A surface that mixes charged side chains, exposed backbone and hydrophobic patches poses a chemical problem: a binder has to cover the greasy parts while giving new partners to the polar groups it takes away from water. The site considered here, formed by helices and loops of a TnsD family Tn7-like transposition protein from Pseudomonadota, is such a surface, and the binder is a nanobody. All structures and outcomes are computed rather than measured, with each edit assessed from the interface of a predicted complex.

Target sequence: MRSIFRARLQPNEDTLDIIKREQYREQWQQLVLENGIKVSRSIRNGGAIYASLYRYDYQWLQSFNSEHQIIQQAPETRVEWPQRDRVYVKLLLRILHQSKDDLSTPRHSANWYLMQLPQHSTIEHNLNKLPLVKQFLMKYVESITEYQLRRVCVAVESLSLDNQQLHLWRVFRLAGLSKERITPDAAKILKLSGIFKTDDSKN

Starting nanobody sequence: QVQLVESGGGLVRTGGSLRLSCAASGSIGRFNSRKWYRQAPGLQREWIATIYDDDKTSYASSVEGRFTGSRENEETVYLYLNNLEPEDTAVYYCEVILILEGESYWGQGTQVTVSS

In silico complex, binder last:
């Protein structure tokens, strides 16, 4: 018998404190990302976690499951990996297009992309079966250099809108960069651009 | 071929602290994430922490605020265990996930024992 039955919690009114609620949200999210909504109720403590969220935190549970149910329906557990691959890469391409005009996002790491898909942990463990997803990540995951240059672009736009000169120290401050943290490639590109003032007598 | 070694476990008194280490060797690849788990005798293995490829972290609520994960470099991550209680007694395991390869590897675990 799966150990989930041994660990199954009684429905209980004492799941009211805020810390327990956040614990159940995190546990449910992890189960759903790994196994999908329906299977997650049947494994480990999934049934007990679901019952607690249903009783205590229904709005969050409904919103989370609704969002993930739409995505989950496309990649069923019985669906072949090539079909999952095509569905996932289409979702990733949508994420890429929706984010292209928003330069304020965190670095578009592999984690940043995959956390937006259903079953993130399952995808992470099985990328060898998902060649289109793998190719997407190899092409579009931001390097540290690419991210730093994007932050510089945001800083330049901000300074230009305020009619301020492009002093490098000011750009670094707005971009959250330092001489110690900037990559050699990013520093070279900024130097080659020729648009920054590097006066050592700065304030 | 990736080999994973956990270390840093031991016997500690209630309220004490330990630092666990998870060192990977071999070809790890461009993107990897690390997960920490623990298993007490007679219980199911419990996920407790993830250190992602971008160094963001997430924690199980049973350990949040007391345990902190960090990455030293591509090969080595740590789990800092603070304010330990007897209920934290378990074998602690590290998993490395080679994201682009879709493969994972596990260490043999390190024992943490918290005495009253």
């Amino acid at each position: 018998m799966r150990s989930i039955f041994r660990a199954r919690l009684q429905p209980n009114e004492d799941t009211l404190d805020i810390i327990k609620r956040e614990q159940y949200r995190e546990q449910w999210q992890q189960l759903v990302l790994e196994n999908g909504i329906k299977v997650s109720r049947s494994i480990r403590n999934g049934g007990a976690i679901y019952a607690s969220l249903y009783r205590y935190d229904y709005q969050w549970l409904q919103s989370f499951n609704s969002e993930h149910q739409i995505i989950q329906q496309a990649p069923e557990t019985r669906v072949e990996w090539p079909q999952r691959d095509r569905v996932y890469v289409k979702l990733l391409l949508r994420i890429l297009h929706q984010s292209k005009d928003d330069l304020s996002t965190p670095r578009h790491s592999a984690n940043w992309y995959l956390m937006q898909l259903p079953q993130h942990s399952t995808i992470e463990h099985n990328l060898n079966k998902l060649p289109l997803v793998k190719q997407f990540l190899m092409k579009y995951v931001e390097s540290i250099t690419e991210y730093q240059l994007r932050r510089v672009c945001v800083a330049v736009e901000s300074l230009s809108l305020d009619n301020q000169q492009l002093h490098l120290w000011r750009v670094f401050r707005l971009a959250g960069l330092s001489k110690e943290r900037i990559t050699p490639d990013a520093a070279k590109i900024l130097k080659l651009s020729g648009i920054f003032k590097t006066d050592d007598s700065k304030n | 071929q990736v080999q994973l070694v956990e270390s840093g476990g031991g016997l500690v008194r209630t309220g004490g602290s330990l630092r666990l280490s998870c060192a990977a060797s071999g070809s790890i690849g461009r993107f990897n994430s690390r997960k920490w788990y623990r298993q007490a005798p007679g219980l199911q293995r419990e996920w407790i922490a993830t250190i992602y490829d971008d160094d963001k972290t997430s924690y199980a609520s049973s350990v949040e605020g007391r345990f902190t994960g960090s990455r030293e470099n591509e090969e080595t991550v740590y789990l800092y265990l603070n304010n330990l209680e007897p209920e934290d007694t378990a074998v602690y395991y590290c998993e490395v996930i080679l994201i682009l390869e879709g493969e994972s590897y596990w260490g043999q675990g390190t024992q943490v024992t918290v005495s009253s």

Residues are numbered sequentially along each chain, not by an antibody scheme. In the starting model, the nanobody's CDR2 meets the target around Ser109, Ala110 and Asn111. CDR1 reaches target Ala110, Val141 and Glu124, while CDR3 lies against target Glu124, His125, Lys134 and Met138. Each mutant is made from, and compared with, the best design so far, called the parent sequence.

The first mutant carries G102L, replacing a CDR3 glycine that only grazes the target from Glu124 to Asn128. Predicted affinity falls, and the edit is set aside. The mutant cannot be placed on the target with confidence, so its contacts are unknown. A glycine this near the surface may leave little room for a side chain, or may allow a loop shape that other residues adopt less easily.

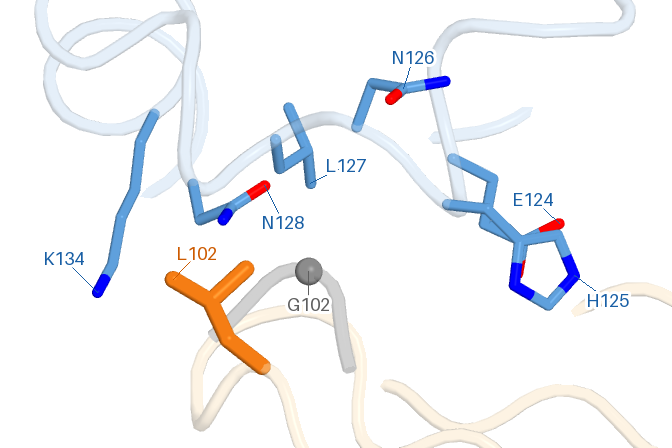
G102L is shown with the old residue in gray, the new side chain in orange, and target Glu124 to Asn128 and Lys134 in blue. The close-ups each come from a single predicted structure, whose polar contacts are dashed; the discussion ignores those that don't recur across predictions.

In CDR2, D54V replaces an aspartate that rests against target Ser109 and Asn111 and hydrogen-bonds to both. This mutant is expected to be a much weaker binder, so Asp54 stays. No reliable pose emerges, but the valine side chain cannot form hydrogen bonds, and their loss is the likely cause.

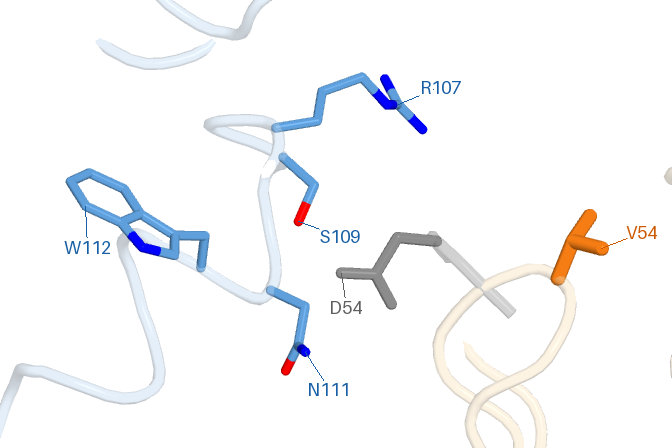
D54V is laid onto the parent's pose beside target Arg107, Ser109, Asn111 and Trp112.

L98Y puts an aromatic ring at a CDR3 position whose leucine has no lasting contact with the target. The edit is predicted to be damaging and is dropped. The mutant's placement is uncertain, and contacts do not explain the result, although Leu98 could help shape the loop that presents its neighbours.

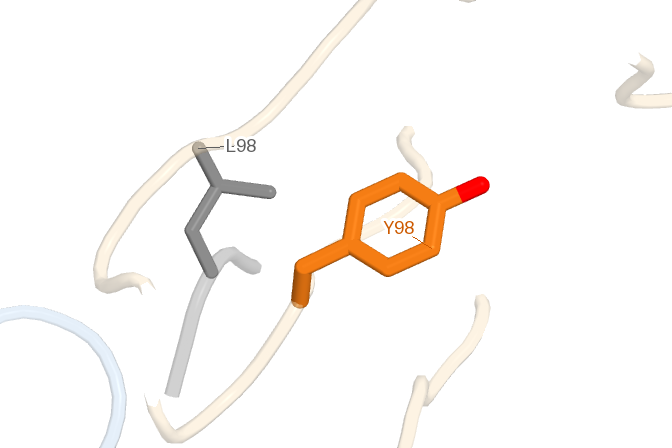
L98Y is shown with no target residue near enough to draw.

S33N changes a CDR1 serine that hydrogen-bonds to target Glu124. Predicted affinity rises, and Asn33 becomes part of the parent sequence. The asparagine also bonds to Glu124, while binder Ile99 stops packing against that glutamate. Since the partner is unchanged, the longer amide side chain may simply reach the carboxylate with better geometry.

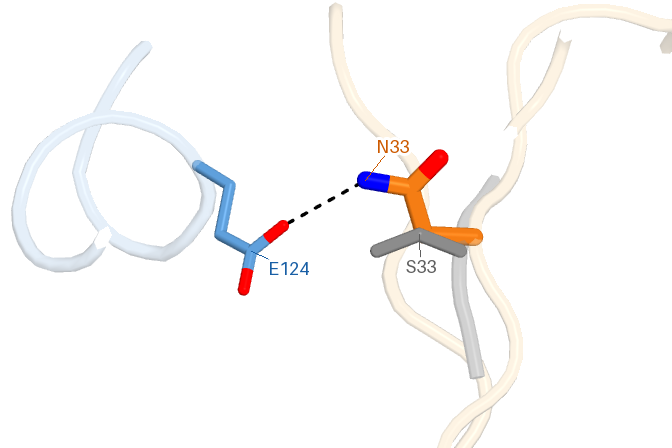
S33N is shown with target Glu124.

Nearby in CDR1, G29S gives a small polar side chain to a glycine that makes no consistent contact with the target. The edit is predicted to be tolerated, with essentially no change, and the parent sequence keeps Gly29. The serine does not engage the target either, which probably explains why it matters so little.

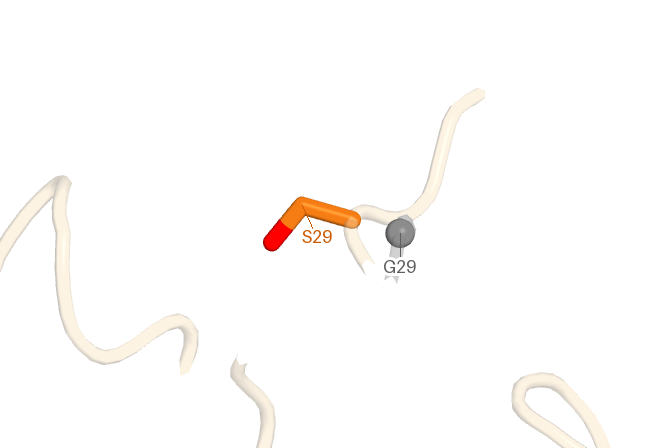
G29S is shown with no target residue in drawing range.

The edit S104N alters a CDR3 serine that lightly brushes target His125. It is expected to reduce affinity and is not kept. Asn104 now packs against His125, but binder Leu100 no longer does so against target Lys134. The new contact may be worth less than the one given up, which is a reason to inspect the whole interface after any edit.

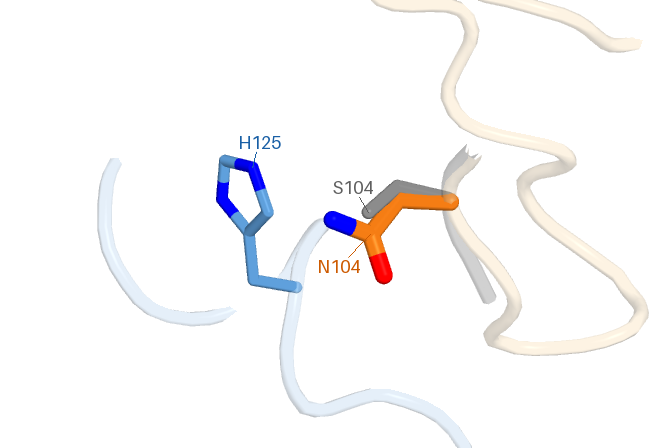
S104N is shown beside target His125, with the parent laid onto the mutant's pose.

G102D places a negative charge at the CDR3 glycine, which in the present parent sequence skims target Glu124, His125, Leu127 and Asn128. The mutant is expected to be a weaker binder, and Gly102 remains. Asp102 lies against target Asn128 and forms a salt bridge with Lys134, but the nanobody shifts. Binder Asp54 and Lys56 pick up contacts with target Tyr54, while binder Lys35 loses a salt bridge to target Glu124 and binder Asp54 lets go of target Asn111. The new interactions apparently do not repay these losses. Together with the leucine result, this suggests that the original arrangement works best without a side chain here.

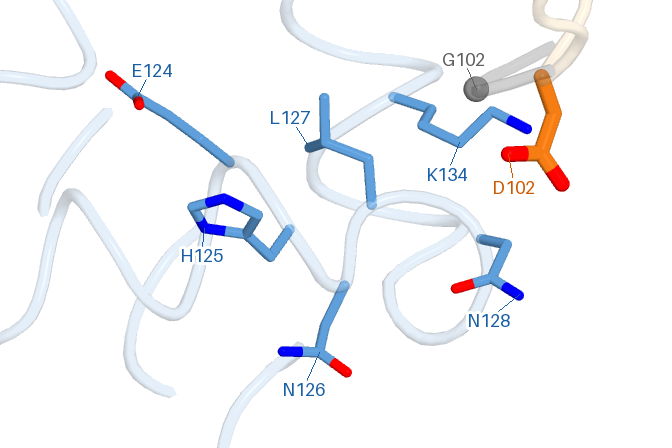
G102D is shown with target Glu124 to Asn128 and Lys134.

K35I exchanges the CDR1 lysine that forms the salt bridge with target Glu124 for an isoleucine. Predicted affinity falls sharply, so the lysine is retained. The mutant has no dependable pose. A shorter, uncharged side chain cannot pair with the glutamate, and probably leaves its charge poorly balanced within the interface.

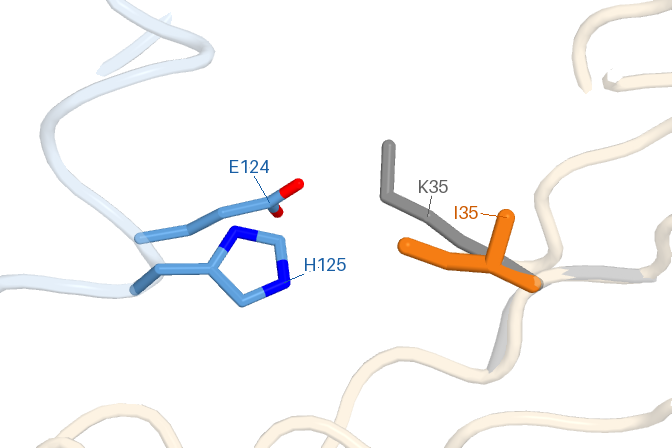
K35I is laid onto the parent's pose near target Glu124 and His125.

L100I swaps a CDR3 leucine for its isomer. Leu100 nestles against target Lys134, Leu137 and Met138, and its backbone hydrogen-bonds to Lys134. The edit is predicted to be very damaging and is discarded. Ile100 keeps the backbone bond and the contacts with Leu137 and Met138, but no longer packs against Lys134. The pose also moves, and binder Glu95 loses its hydrogen bond to target His125. Isoleucine branches closer to the backbone than leucine, so this patch seems to select for shape as well as hydrophobicity.

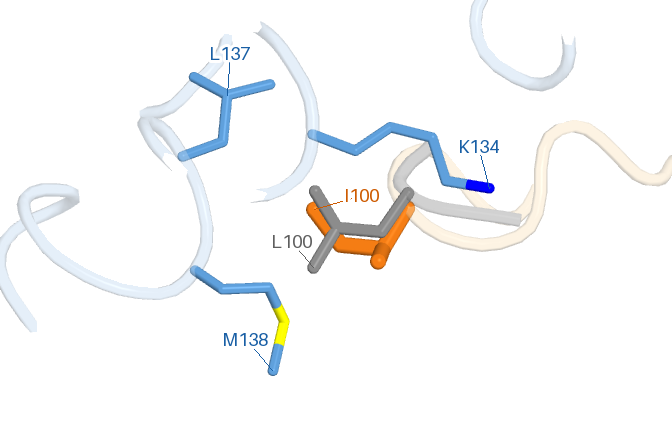
L100I is shown with target Lys134, Leu137 and Met138, with the parent laid onto the mutant's pose.

L100R puts a long, positively charged side chain in place of the same leucine, against target Lys134, Leu137 and Met138. A far weaker binder is expected, and the parent sequence is unchanged. No trustworthy complex is obtained. Arginine would bring its charge next to a lysine and two nonpolar residues, which is probably a poor match for all of them.

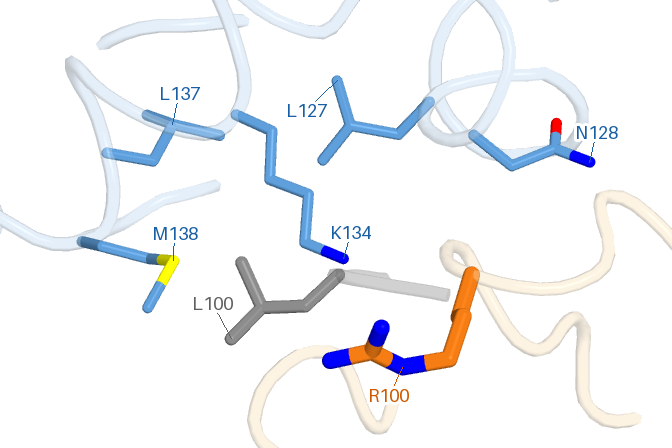
L100R is laid onto the parent's pose among target Leu127, Asn128, Lys134, Leu137 and Met138.

Back in CDR2, D53N converts an aspartate to its neutral amide. Asp53 hydrogen-bonds to the backbone of target Ala110 and Asn111 and sits against Ala110. The edit is expected to reduce affinity greatly and is rejected. The mutant's binding mode is unresolved, but the parent suggests a reason. These target residues begin a helix, where backbone NH groups are typically exposed and welcome a negative charge. Asparagine removes that charge and trades an acceptor oxygen for a donor.

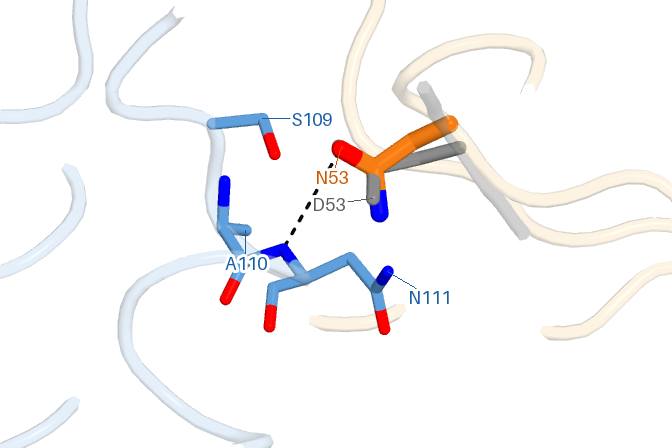
D53N is shown with target Ser109, Ala110 and Asn111.

With L100T, a small hydroxyl-bearing residue replaces the leucine that covers target Lys134, Leu137 and Met138. Predicted affinity falls steeply, and Leu100 stays. The model settles on no clear pose. Threonine branches early, as isoleucine does, and offers less nonpolar surface, so it probably cannot fill the space that leucine occupies.

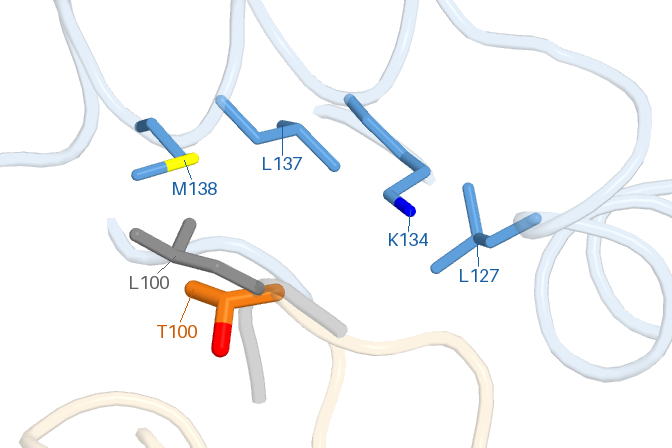
L100T is shown with target Leu127, Lys134, Leu137 and Met138.

E101S shortens and neutralizes the adjacent CDR3 glutamate, which has only a glancing contact with target Asn128. The edit is predicted to be highly damaging and is not carried forward. The mutant cannot be positioned reliably, and so faint a contact does not account for so large an effect.

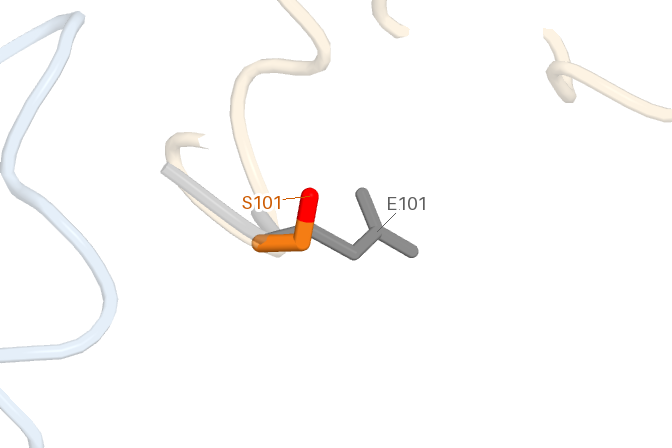
E101S is laid onto the parent's pose, with no target residue close enough to draw.

D53E adds a methylene to the CDR2 aspartate that touches target Ala110 and bonds to the backbone of Ala110 and Asn111. It is expected to enhance affinity greatly, and Glu53 joins the parent sequence. The glutamate makes the same contacts, and binder Phe31 regains the packing against target Ala110 seen in the starting model. Read alongside D53N, this suggests that the start of the helix favors a carboxylate, and that the extra reach lets the surrounding loops settle more comfortably.

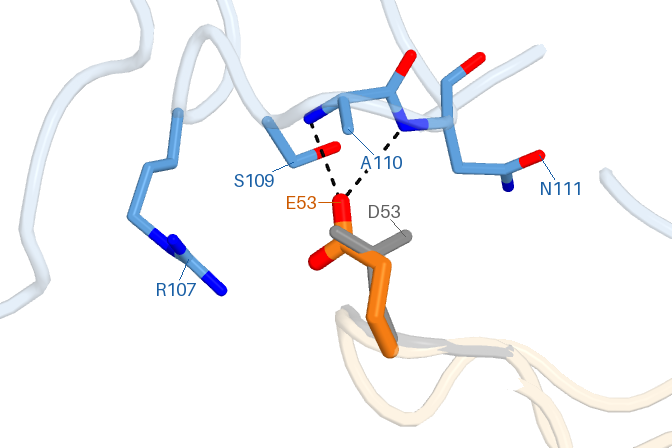
D53E is shown with target Arg107, Ser109, Ala110 and Asn111, with the parent laid onto the mutant's pose.

E101D removes a methylene from the CDR3 glutamate that just reaches target Asn128, keeping its charge. This mutant is expected to be a much weaker binder, so Glu101 is kept. There is no convincing pose, and the contacts again offer no explanation. Since serine and aspartate both fare badly, charge alone seems insufficient, and the length of glutamate or its influence on loop shape may matter.

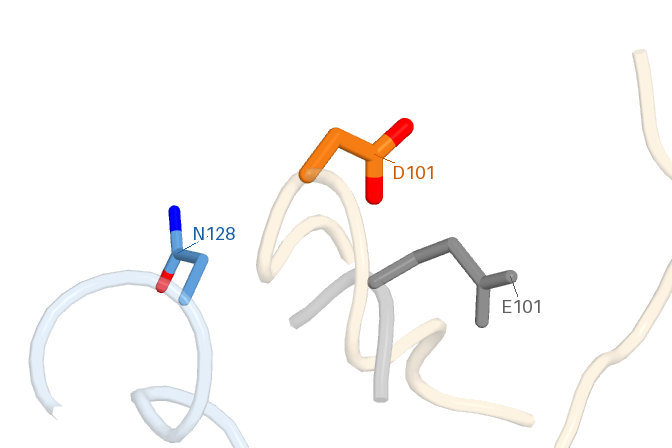
E101D is laid onto the parent's pose beside target Asn128.

The best design overall carries S33N and D53E. It is expected to be a much stronger binder than the starting nanobody, although its interface is modelled with only moderate confidence.

Final nanobody sequence: QVQLVESGGGLVRTGGSLRLSCAASGSIGRFNNRKWYRQAPGLQREWIATIYEDDKTSYASSVEGRFTGSRENEETVYLYLNNLEPEDTAVYYCEVILILEGESYWGQGTQVTVSS

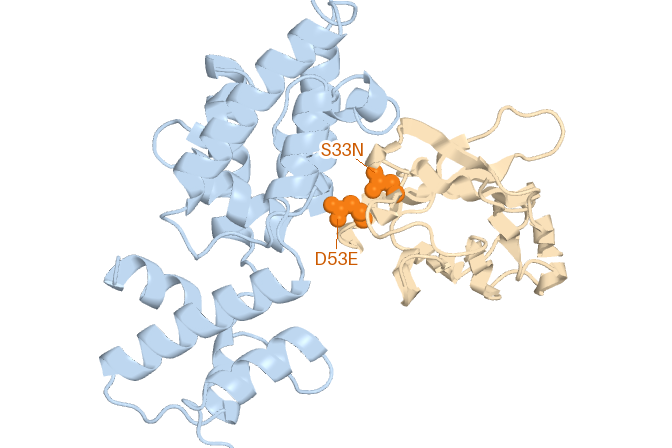
The whole final complex is shown with the target in pale blue, the nanobody in pale orange, and the side chains from S33N and D53E as orange spheres.

The predictions favor a binder that meets each part of this site with its own chemistry. At target Ser109 to Asn111, they favor acidic CDR2 residues: a carboxylate at binder position 53 for the exposed backbone, with glutamate preferred over aspartate, and Asp54 to hydrogen-bond with Ser109. The binder's aromatic Phe31 and Tyr52 add packing alongside. Target Glu124 is best served by a hydrogen bond from binder Asn33 and a positive charge from Lys35, while binder Glu95 bonds to target His125 and binder Ile97 lies across both target residues. Against target Lys134 and Met138, binder position 100 does far better with leucine than with isoleucine, threonine or arginine.

The predictions disfavor removing the charges at binder positions 35, 53 and 54, enlarging Gly102, or gaining a peripheral contact at the expense of an established one, as Asn104 does. They also favor keeping Leu98 and Glu101, since replacing these CDR3 residues lowers predicted affinity even though they have little or no contact with the target.